# A nanobody against a Serratia integrase

The surface covered by this nanobody centred on a helix in which acidic side chains lay beside leucines and alanines. Neighbouring loops and helices added further hydrophobic groups and a basic patch of arginine and lysine. The target was a tyrosine-type recombinase/integrase from Serratia, possibly a single domain of the protein. All structures and outcomes described here were computed, and remain plausible predictions that no measurement has checked.

Target sequence: MSTATILKVCEFYISFVKISIKMLPHAWIYPIDKRRNPKKIIARFTFNSRAEVQRERLNLDDSLLIRAAANSQAVWVGLSMDLALVTGQRVSDISSLKWSDIHDGRVWVTQQKTNARLAIPVDLELVSAGLKLDAVLSRCKVACGECETVLASHLRSALSPSTISMGFTKARKDSGLSWSRPPSFHELRSLSARLYSKEKEGDFAQRLLGHKTAEMTAKYQDDRGNNWVNV

Starting nanobody: QVQLVESGGGLVQAGGSLRLSCAASGFTDSIRASWWYRQAPGKEREWVAAINRANGKTWYADSVKGRFTISRDNAKNTVYLQMNSLKPEDTAVYYCNVHPGSGSDDTNSYWGQGTQVTVSA

Structure prediction before any mutation:
Amino acid sequence: MSTATILKVCEFYISFVKISIKMLPHAWIYPIDKRRNPKKIIARFTFNSRAEVQRERLNLDDSLLIRAAANSQAVWVGLSMDLALVTGQRVSDISSLKWSDIHDGRVWVTQQKTNARLAIPVDLELVSAGLKLDAVLSRCKVACGECETVLASHLRSALSPSTISMGFTKARKDSGLSWSRPPSFHELRSLSARLYSKEKEGDFAQRLLGHKTAEMTAKYQDDRGNNWVNV
Amino acid sequence: QVQLVESGGGLVQAGGSLRLSCAASGFTDSIRASWWYRQAPGKEREWVAAINRANGKTWYADSVKGRFTISRDNAKNTVYLQMNSLKPEDTAVYYCNVHPGSGSDDTNSYWGQGTQVTVSA
Repeated sequence: MSTATILKVCEFYISFVKISIKMLPHAWIYPIDKRRNPKKIIARFTFNSRAEVQRERLNLDDSLLIRAAANSQAVWVGLSMDLALVTGQRVSDISSLKWSDIHDGRVWVTQQKTNARLAIPVDLELVSAGLKLDAVLSRCKVACGECETVLASHLRSALSPSTISMGFTKARKDSGLSWSRPPSFHELRSLSARLYSKEKEGDFAQRLLGHKTAEMTAKYQDDRGNNWVNV
Repeated sequence: QVQLVESGGGLVQAGGSLRLSCAASGFTDSIRASWWYRQAPGKEREWVAAINRANGKTWYADSVKGRFTISRDNAKNTVYLQMNSLKPEDTAVYYCNVHPGSGSDDTNSYWGQGTQVTVSA
């Protein structure tokens, strides 16, 4: 009897990524904040950080209204939102995605923040948002298929994460929607996870985001010996 | 029991007009916006128009801007799509879509069954 890895060429990468030592709580280590009231420091350290900003999270309607407002801007603004929502990936990863990363029916992503390696099927569909990954990629190719990156300006140059985020911010403002703490581009990733959690079974949303789980995983190994999570 | 029912589709000559309706019933959760999409054979479903239910602000795809008008009647819980100057390229099944939800459950998505619009040359 064995706890088997899920076969069918799918393995979730549960490499227990070593927690960075830099993540240590430094509040007790940095007395250079002597100007601060010690009571305030303790309160900040013990704050329940479940912020009310999760608070005004981006819901599906608002995301779609912002997406509609993006249509009055360059085409990459809307495409970047579509890619982020359908793939669940961070702005840094979608901004750097190259056409050479798309092969064998998959989008191959190495997340810059975590080094998680994901193989996302191009036939992935997010039904709630009316998005299919292969259709989004086709629209990106029509927009600038000769650029090295999937997302590119109309001048065929790559887009920085900050440029994509500013395009989202303008679309958000143009939407006429109001928030006390307006959502950033990053909120598309949280929305993506919630939508996929409703549409897909098991730990699909966790695998798509590159989060480690205790559940079964499926992996590919490339010709360099790297393991990829098959999403 | 929630329902979205589209109506008003049909066959029309190029340059003509049609008015689509989407009646919503049975929804108890908040609906912030109403949406029209269309899908032509062999193509991806594409967004057409949207309206913010609370403030009436509207948005349109570039391909329909100036020709189509989305509107609502909140008393009847109904959304309309007035389609003028129709082109053969507008031939598609038209769907209405809403995402009712509040607070803890903001991911619901409901689609109507669709209404066929056919624009002959």

Residues are numbered sequentially along each chain, without an antibody numbering scheme. Every swap was made in the binder, on the best design so far, and CDR1 to CDR3 are its recognition loops.

1. The swap p.Ser109Asp replaced a CDR3 serine that rested against target Ser128. The design was predicted to bind far worse, and no reliable complex emerged. A charged carboxylate is costlier to strip of water than a hydroxyl, and this site may have offered nothing in return.

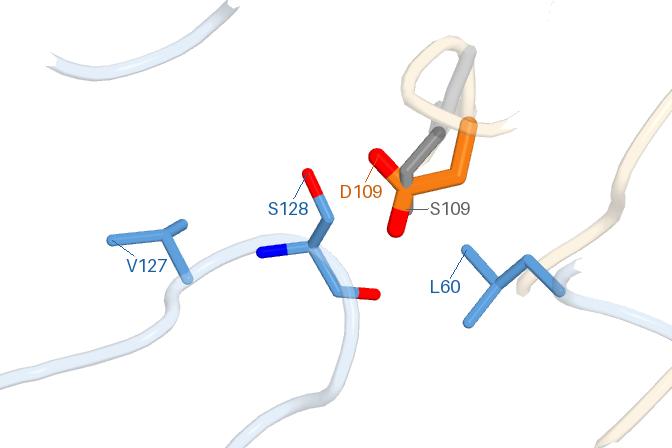
The swap p.Ser109Asp, overlaid on the earlier pose near target Leu60, Val127 and Ser128, with the old side chain gray, the new one orange and target residues blue. Only one of the repeated predictions is pictured each time, with dashes for its possible hydrogen bonds; a bond that most other predictions lack is treated as absent in the text.

2. This design combined p.Arg32Asp in CDR1, p.Ala50Val in CDR2 and p.Gly103Val in CDR3. Arg32 had formed a salt bridge with target Asp62, Ala50 had grazed Leu65, and the Gly103 backbone had hydrogen-bonded to Arg57. Predicted binding was far worse, with no trustworthy placement of the binder. Facing Asp62 with another acid was a plausible cause, although either valine could have contributed.

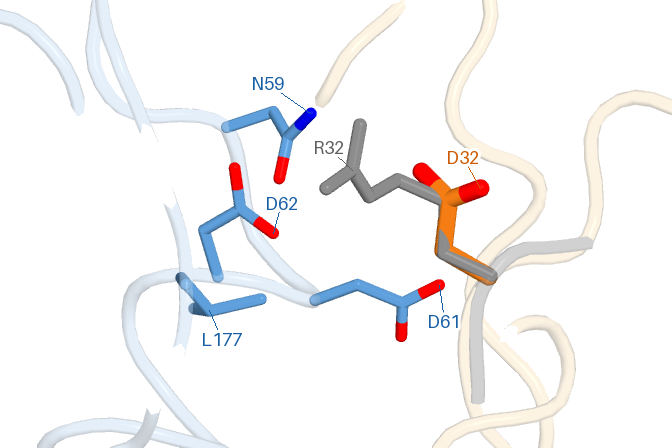
The swap p.Arg32Asp, overlaid on the earlier pose beside target Asp61, Asp62 and Leu177.

3. In CDR3, p.Gly103Ala altered the residue bonded to target Arg57, and p.Thr107Lys replaced a threonine lying against Arg194 and Leu195. The pair was predicted to bind far worse and left the binding mode uncertain. Lysine may have been repelled by the basic patch, but its effect could not be separated from the alanine's.

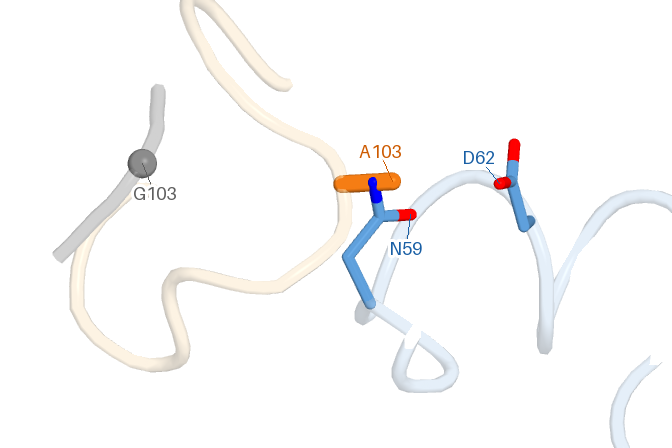
The swap p.Gly103Ala, overlaid on the earlier pose near target Asn59 and Asp62.

4. The swaps p.His99Asn, p.Ser104Gln and p.Ser109Trp all fell in CDR3. His99 had packed against target Leu60 and Asp61 and hydrogen-bonded to the latter, Ser104 had brushed Arg57, and Ser109 had touched Ser128. The model predicted far worse binding and settled on no convincing arrangement. Losing the histidine ring or forcing an indole into a serine's space might each have been responsible.

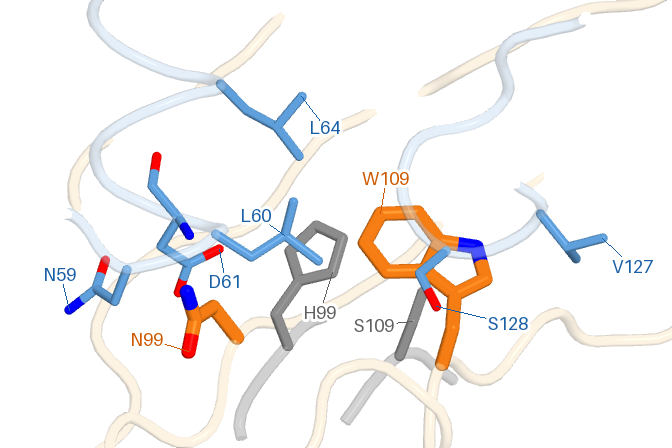
The swaps p.His99Asn and p.Ser109Trp, overlaid on the earlier pose near target Leu60, Asp61 and Ser128.

5. On its own, p.Thr107Glu replaced the CDR3 threonine against target Arg194 and Leu195. Despite the positive charges nearby, this design was predicted to bind far worse, and its contacts could not be assigned. Since the lysine design had also fared badly, the position probably needed a compact, uncharged group that could lie against leucine.

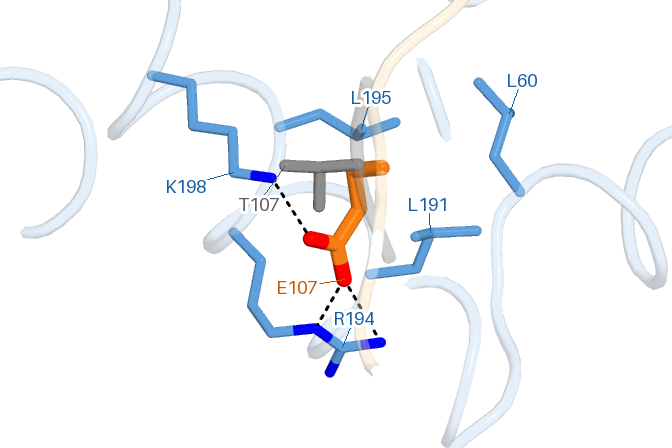
The swap p.Thr107Glu among target Leu60, Arg194, Leu195 and Lys198.

6. Here p.Asn52Lys changed a CDR2 residue in slight contact with target Leu65 and Leu177, while p.Thr107Ser removed a methyl group from the residue against Arg194 and Leu195. Binding was predicted to be far worse, without a dependable model of the complex. A charge beside the leucines, thinner packing at position 107, or both could have explained it.

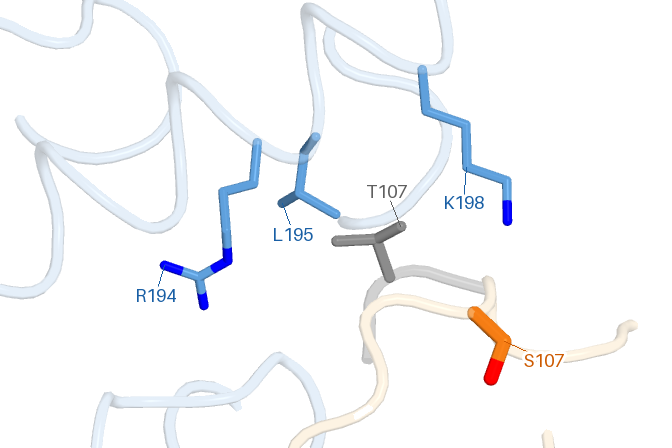
The swap p.Thr107Ser, overlaid on the earlier pose beside target Arg194, Leu195 and Lys198.

7. The swap p.Ala33Lys lengthened a CDR1 residue that touched target Leu65 and hydrogen-bonded to Asp61 through its backbone. The result was predicted to bind far worse and could not be placed with confidence. Acidic partners were close, but a backbone held so near the helix probably left little room for lysine.

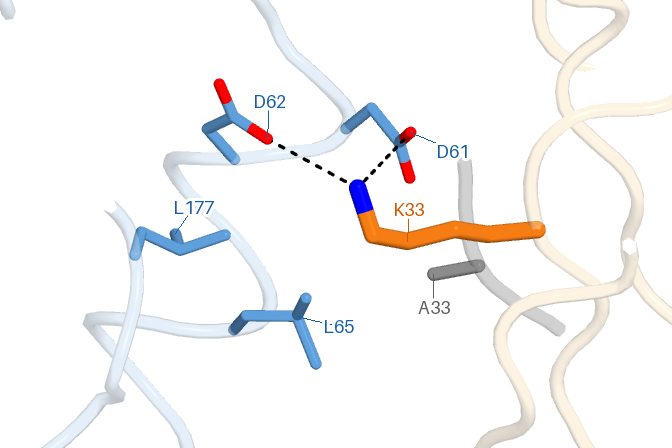
The swap p.Ala33Lys near target Asp61, Asp62 and Leu65.

8. This design paired p.Ile31Phe, at a CDR1 position without lasting target contact, with p.Asp105Pro, at a CDR3 position salt-bridged to target Lys198. Far worse binding was predicted, and the complex was unresolved. Proline removes the charge and restricts the backbone, making it a reasonable suspect, though the phenylalanine was not tested separately.

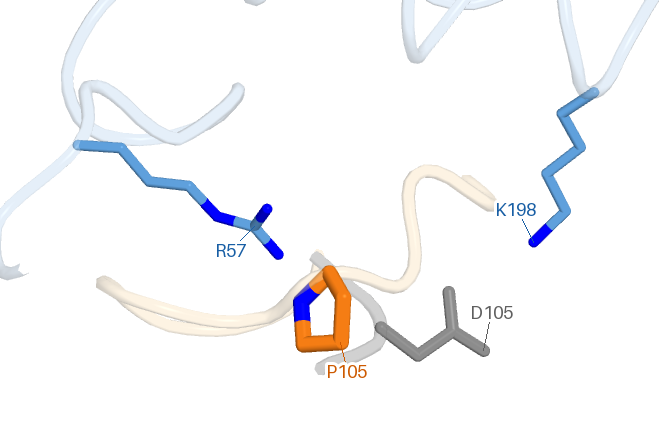
The swap p.Asp105Pro, overlaid on the earlier pose near target Arg57 and Lys198.

9. With p.Ala33Tyr, an aromatic ring replaced the CDR1 methyl group beside target Asp61 and Leu65. It was predicted to bind far worse, again without a credible binding mode. Lysine and tyrosine differ in chemistry but share length, which pointed to crowding.

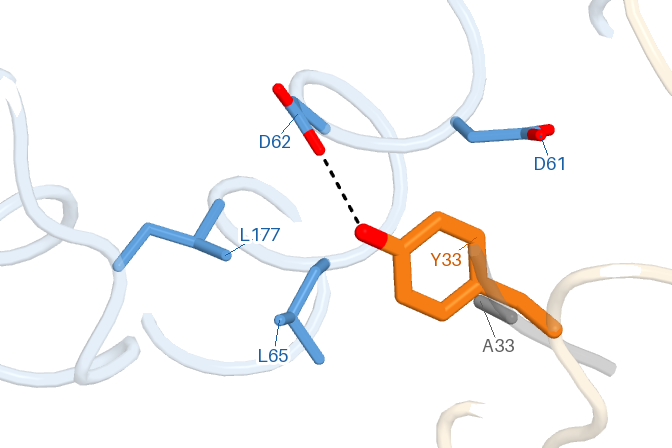
The swap p.Ala33Tyr near target Asp61, Leu65 and Leu177.

10. The design joined p.Arg53Ser in CDR2 with p.Gly103Ser and p.Ser104Gly in CDR3. Arg53 had no persistent partner, the Gly103 backbone bonded to target Arg57, and Ser104 lightly touched that arginine. The combination was predicted to bind worse. None of the new residues held a contact, and the binder shifted, losing the hydrogen bonds from Ala33 and Trp35 to target Asp61 and the packing of Thr107 against Arg194. Moving the glycine may have reshaped CDR3, with effects across the interface.

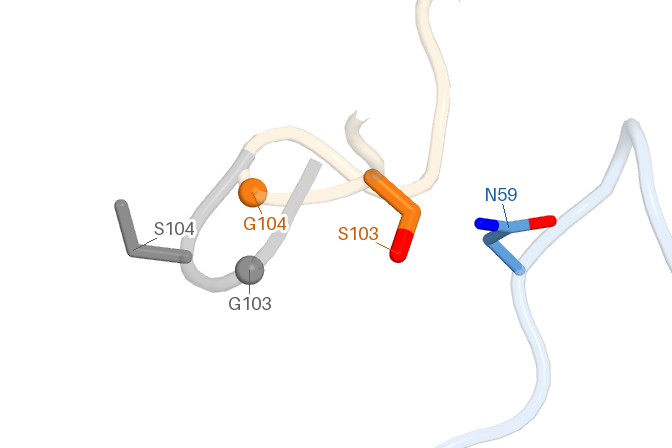
The swaps p.Gly103Ser and p.Ser104Gly near target Asn59, with the old binder overlaid on the new pose.

11. Tyrosines entered through p.Ile31Tyr, at the CDR1 position with no regular partner, and p.Ser109Tyr, at the CDR3 contact with target Ser128. The design was predicted to bind far worse, and its orientation remained doubtful. Every replacement of Ser109 had been larger and had fared poorly, suggesting a tight site, although only aspartate had been tried alone.

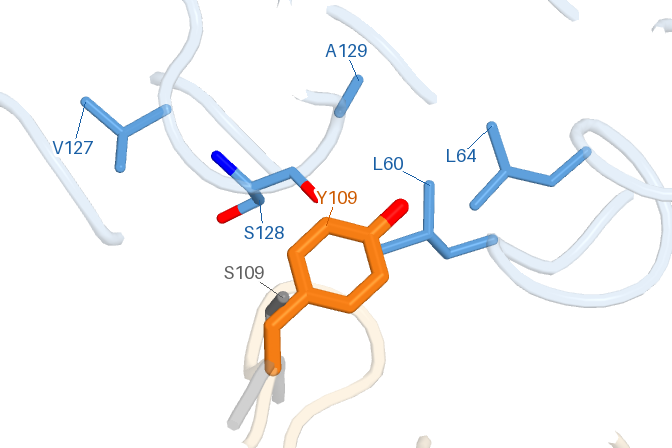
The swap p.Ser109Tyr, overlaid on the earlier pose near target Leu64, Val127 and Ser128.

12. The swap p.Ala33Gly removed the CDR1 methyl group that touched target Leu65, next to the backbone bond with Asp61. This design was predicted to bind far better and became the best design so far. Gly33 kept the backbone bond as the binder moved. Binder Arg32 gained packing against target Leu65 and Leu177, and framework Glu44 formed a salt bridge with Lys132. In exchange, binder Trp35 and His99 lost their hydrogen bonds to Asp61, and Trp59 left Leu65. Taken with the lysine and tyrosine results, this suggested that even a methyl group hindered the fit against the helix.

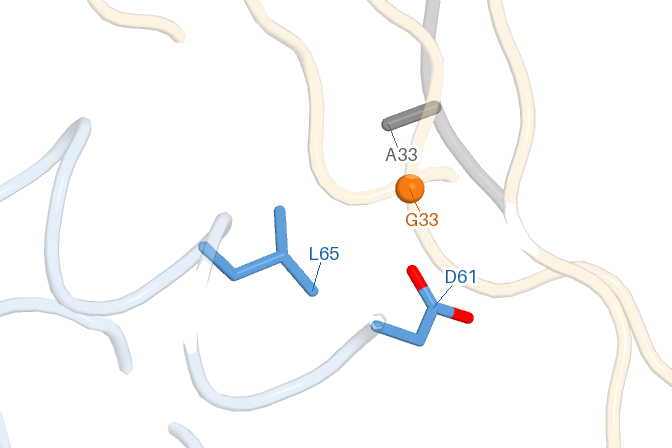
The swap p.Ala33Gly beside target Asp61 and Leu65.

13. On the Gly33 background came p.Ala50Thr and p.Trp59Phe in CDR2 and p.Thr107His in CDR3. Ala50 had skimmed target Ala68, and Trp59 had covered Ala68, Ala69 and Ser175. Thr107 had lain against Arg194 and Leu195, now also hydrogen-bonding to Lys198. The prediction was for worse binding. Thr50 packed against Ala68 and Phe59 kept the tryptophan's partners, but His107 only grazed Leu60. As the binder shifted, its Arg32 lost a backbone bond to target Asp61 and its packing on Leu65 and Leu177. The histidine was the likeliest liability, though it was not isolated.

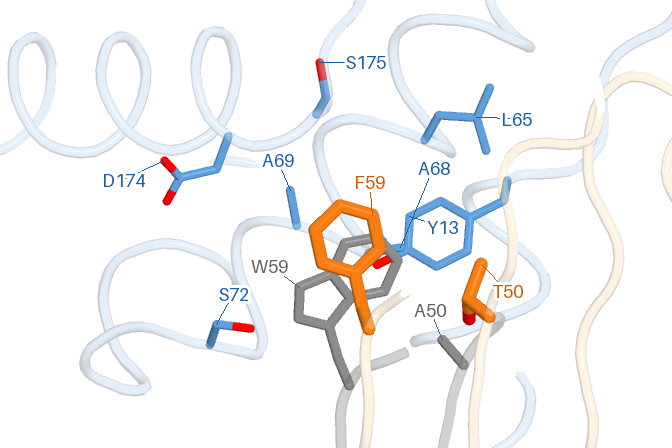
The swaps p.Trp59Phe and p.Ala50Thr near target Leu65, Ala68, Ala69 and Ser175.

14. In CDR3, p.Ser102Gly changed a residue without a steady partner, and p.Thr107Ser trimmed the threonine against target Arg194, Leu195 and Lys198. Together they were predicted to bind worse. Gly102 stayed unengaged, while Ser107 made a backbone hydrogen bond to Ser128 and touched Lys198, but left Arg194 and Leu195. Binder Asp105 gained a salt bridge with Lys198, whereas Arg32 lost its leucine contacts and Glu44 its bridge to Lys132. The threonine methyl may have helped seat the loop, although the added glycine could also have loosened it.

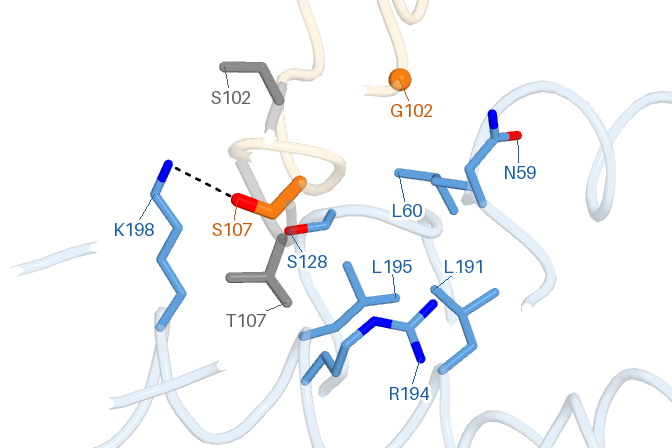
The swaps p.Thr107Ser and p.Ser102Gly near target Ser128, Arg194, Leu195 and Lys198.

15. The swaps p.Ser102Leu and p.Gly103Ala enlarged adjacent CDR3 residues, the first free of the target and the second by now only brushing Arg57. The model expected this design to bind worse. Leu102 found no partner, and Ala103 still only skimmed Arg57. Binder Asp105 gained the bridge to target Lys198, while Arg32 came off Leu65. These small changes did not clearly explain the result.

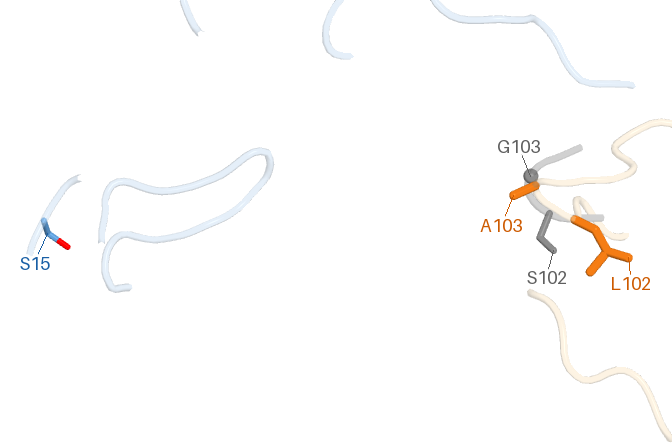
The swaps p.Gly103Ala and p.Ser102Leu, with target Ser15.

16. This design combined p.Thr58Ser, at a CDR2 position with no stable target contact, and p.Gly103Ala, at the light CDR3 contact with target Arg57. It was predicted to bind better, and both swaps were carried forward. Ser58 remained free, while the Ala103 backbone hydrogen-bonded to Arg57. Binder Asn52 gained a hydrogen bond to the backbone of target Ser175 and Asp105 bridged to Lys198, although Arg32 and Asn52 left Leu65. The added polar contacts may have outweighed that loss. Ala103 had also appeared in poorer designs, so its effect seemed to depend on the accompanying swaps.

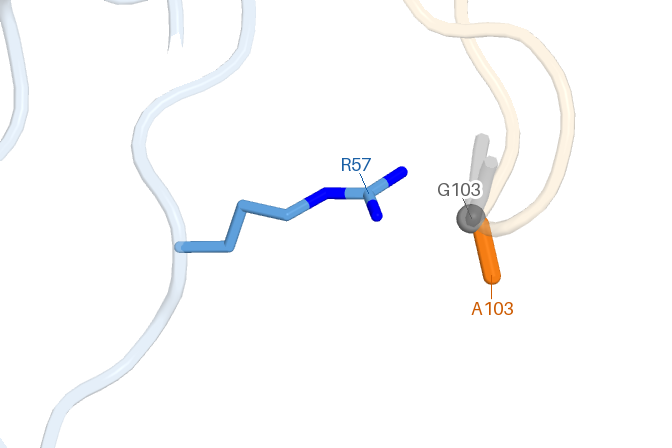
The swap p.Gly103Ala beside target Arg57, with the old binder overlaid on the new pose.

17. The swaps p.Thr28Met in CDR1 and p.Gly101Val in CDR3 changed residues that had no lasting contacts, while p.Ala103Gly reverted the residue bonded to target Arg57. Better binding was predicted, making this the best design so far. The binder shifted, and Val101 packed against target Asn59, while Met28 and Gly103 held no steady contact. The backbone bond to Arg57 passed to binder Ser104. Valine may have supplied useful packing while glycine let the loop adjust, but no swap could be credited alone.

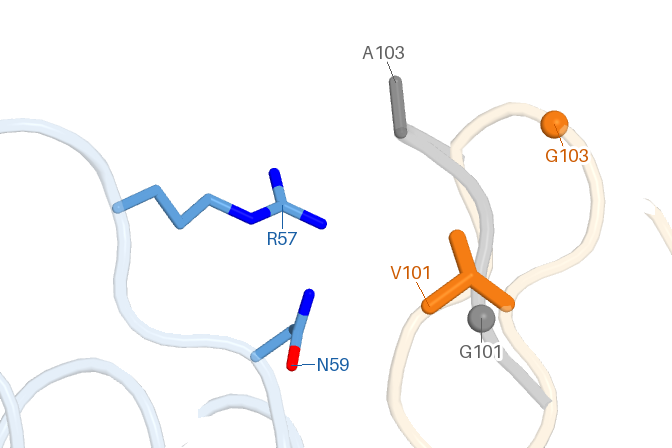
The swaps p.Gly101Val and p.Ala103Gly near target Arg57 and Asn59.

Design 17 was the best overall. It differed from the start by p.Thr28Met, p.Ala33Gly, p.Thr58Ser and p.Gly101Val, was predicted to bind far better, and had a confidently modelled interface.

Final nanobody: QVQLVESGGGLVQAGGSLRLSCAASGFMDSIRGSWWYRQAPGKEREWVAAINRANGKSWYADSVKGRFTISRDNAKNTVYLQMNSLKPEDTAVYYCNVHPVSGSDDTNSYWGQGTQVTVSA

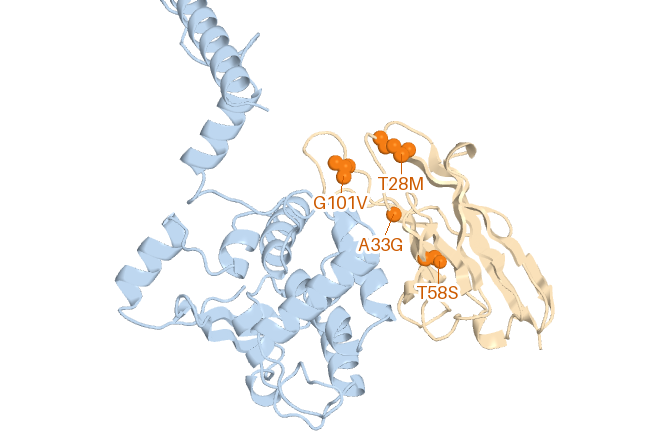
The whole final complex, with the target pale blue, the binder pale orange and side chains that differ from the start as orange spheres.

The predictions favored a close approach to the target's central helix. Glycine at binder position 33 was the clearest preference, with its backbone and that of Arg32 bonded to target Asp61, and the Arg32 side chain paired with Asp62. Binder Trp35, Trp59 and His99 laid rings over the helix's leucines and alanines. Around them, binder Asn52 and Lys57 bonded to the backbone of target Ser175 and Asp174, and Glu44 paired with Lys132.

At the basic patch, the favored CDR3 offered Asp105 to target Lys198 and Asp106 to Arg57 and Arg194. It kept a compact threonine at 107 against Arg194 and Leu195, a small serine at 109 against Ser128, and a valine at 101 against Asn59. The predictions argued most directly against long side chains at binder position 33 and acids at 107 or 109. Charge reversal at 32, proline at 105 and aromatic rings at 109 also appeared unfavorable, though only in combination with other swaps. Nearby opposite charges were not enough to justify a larger side chain on this closely fitted surface.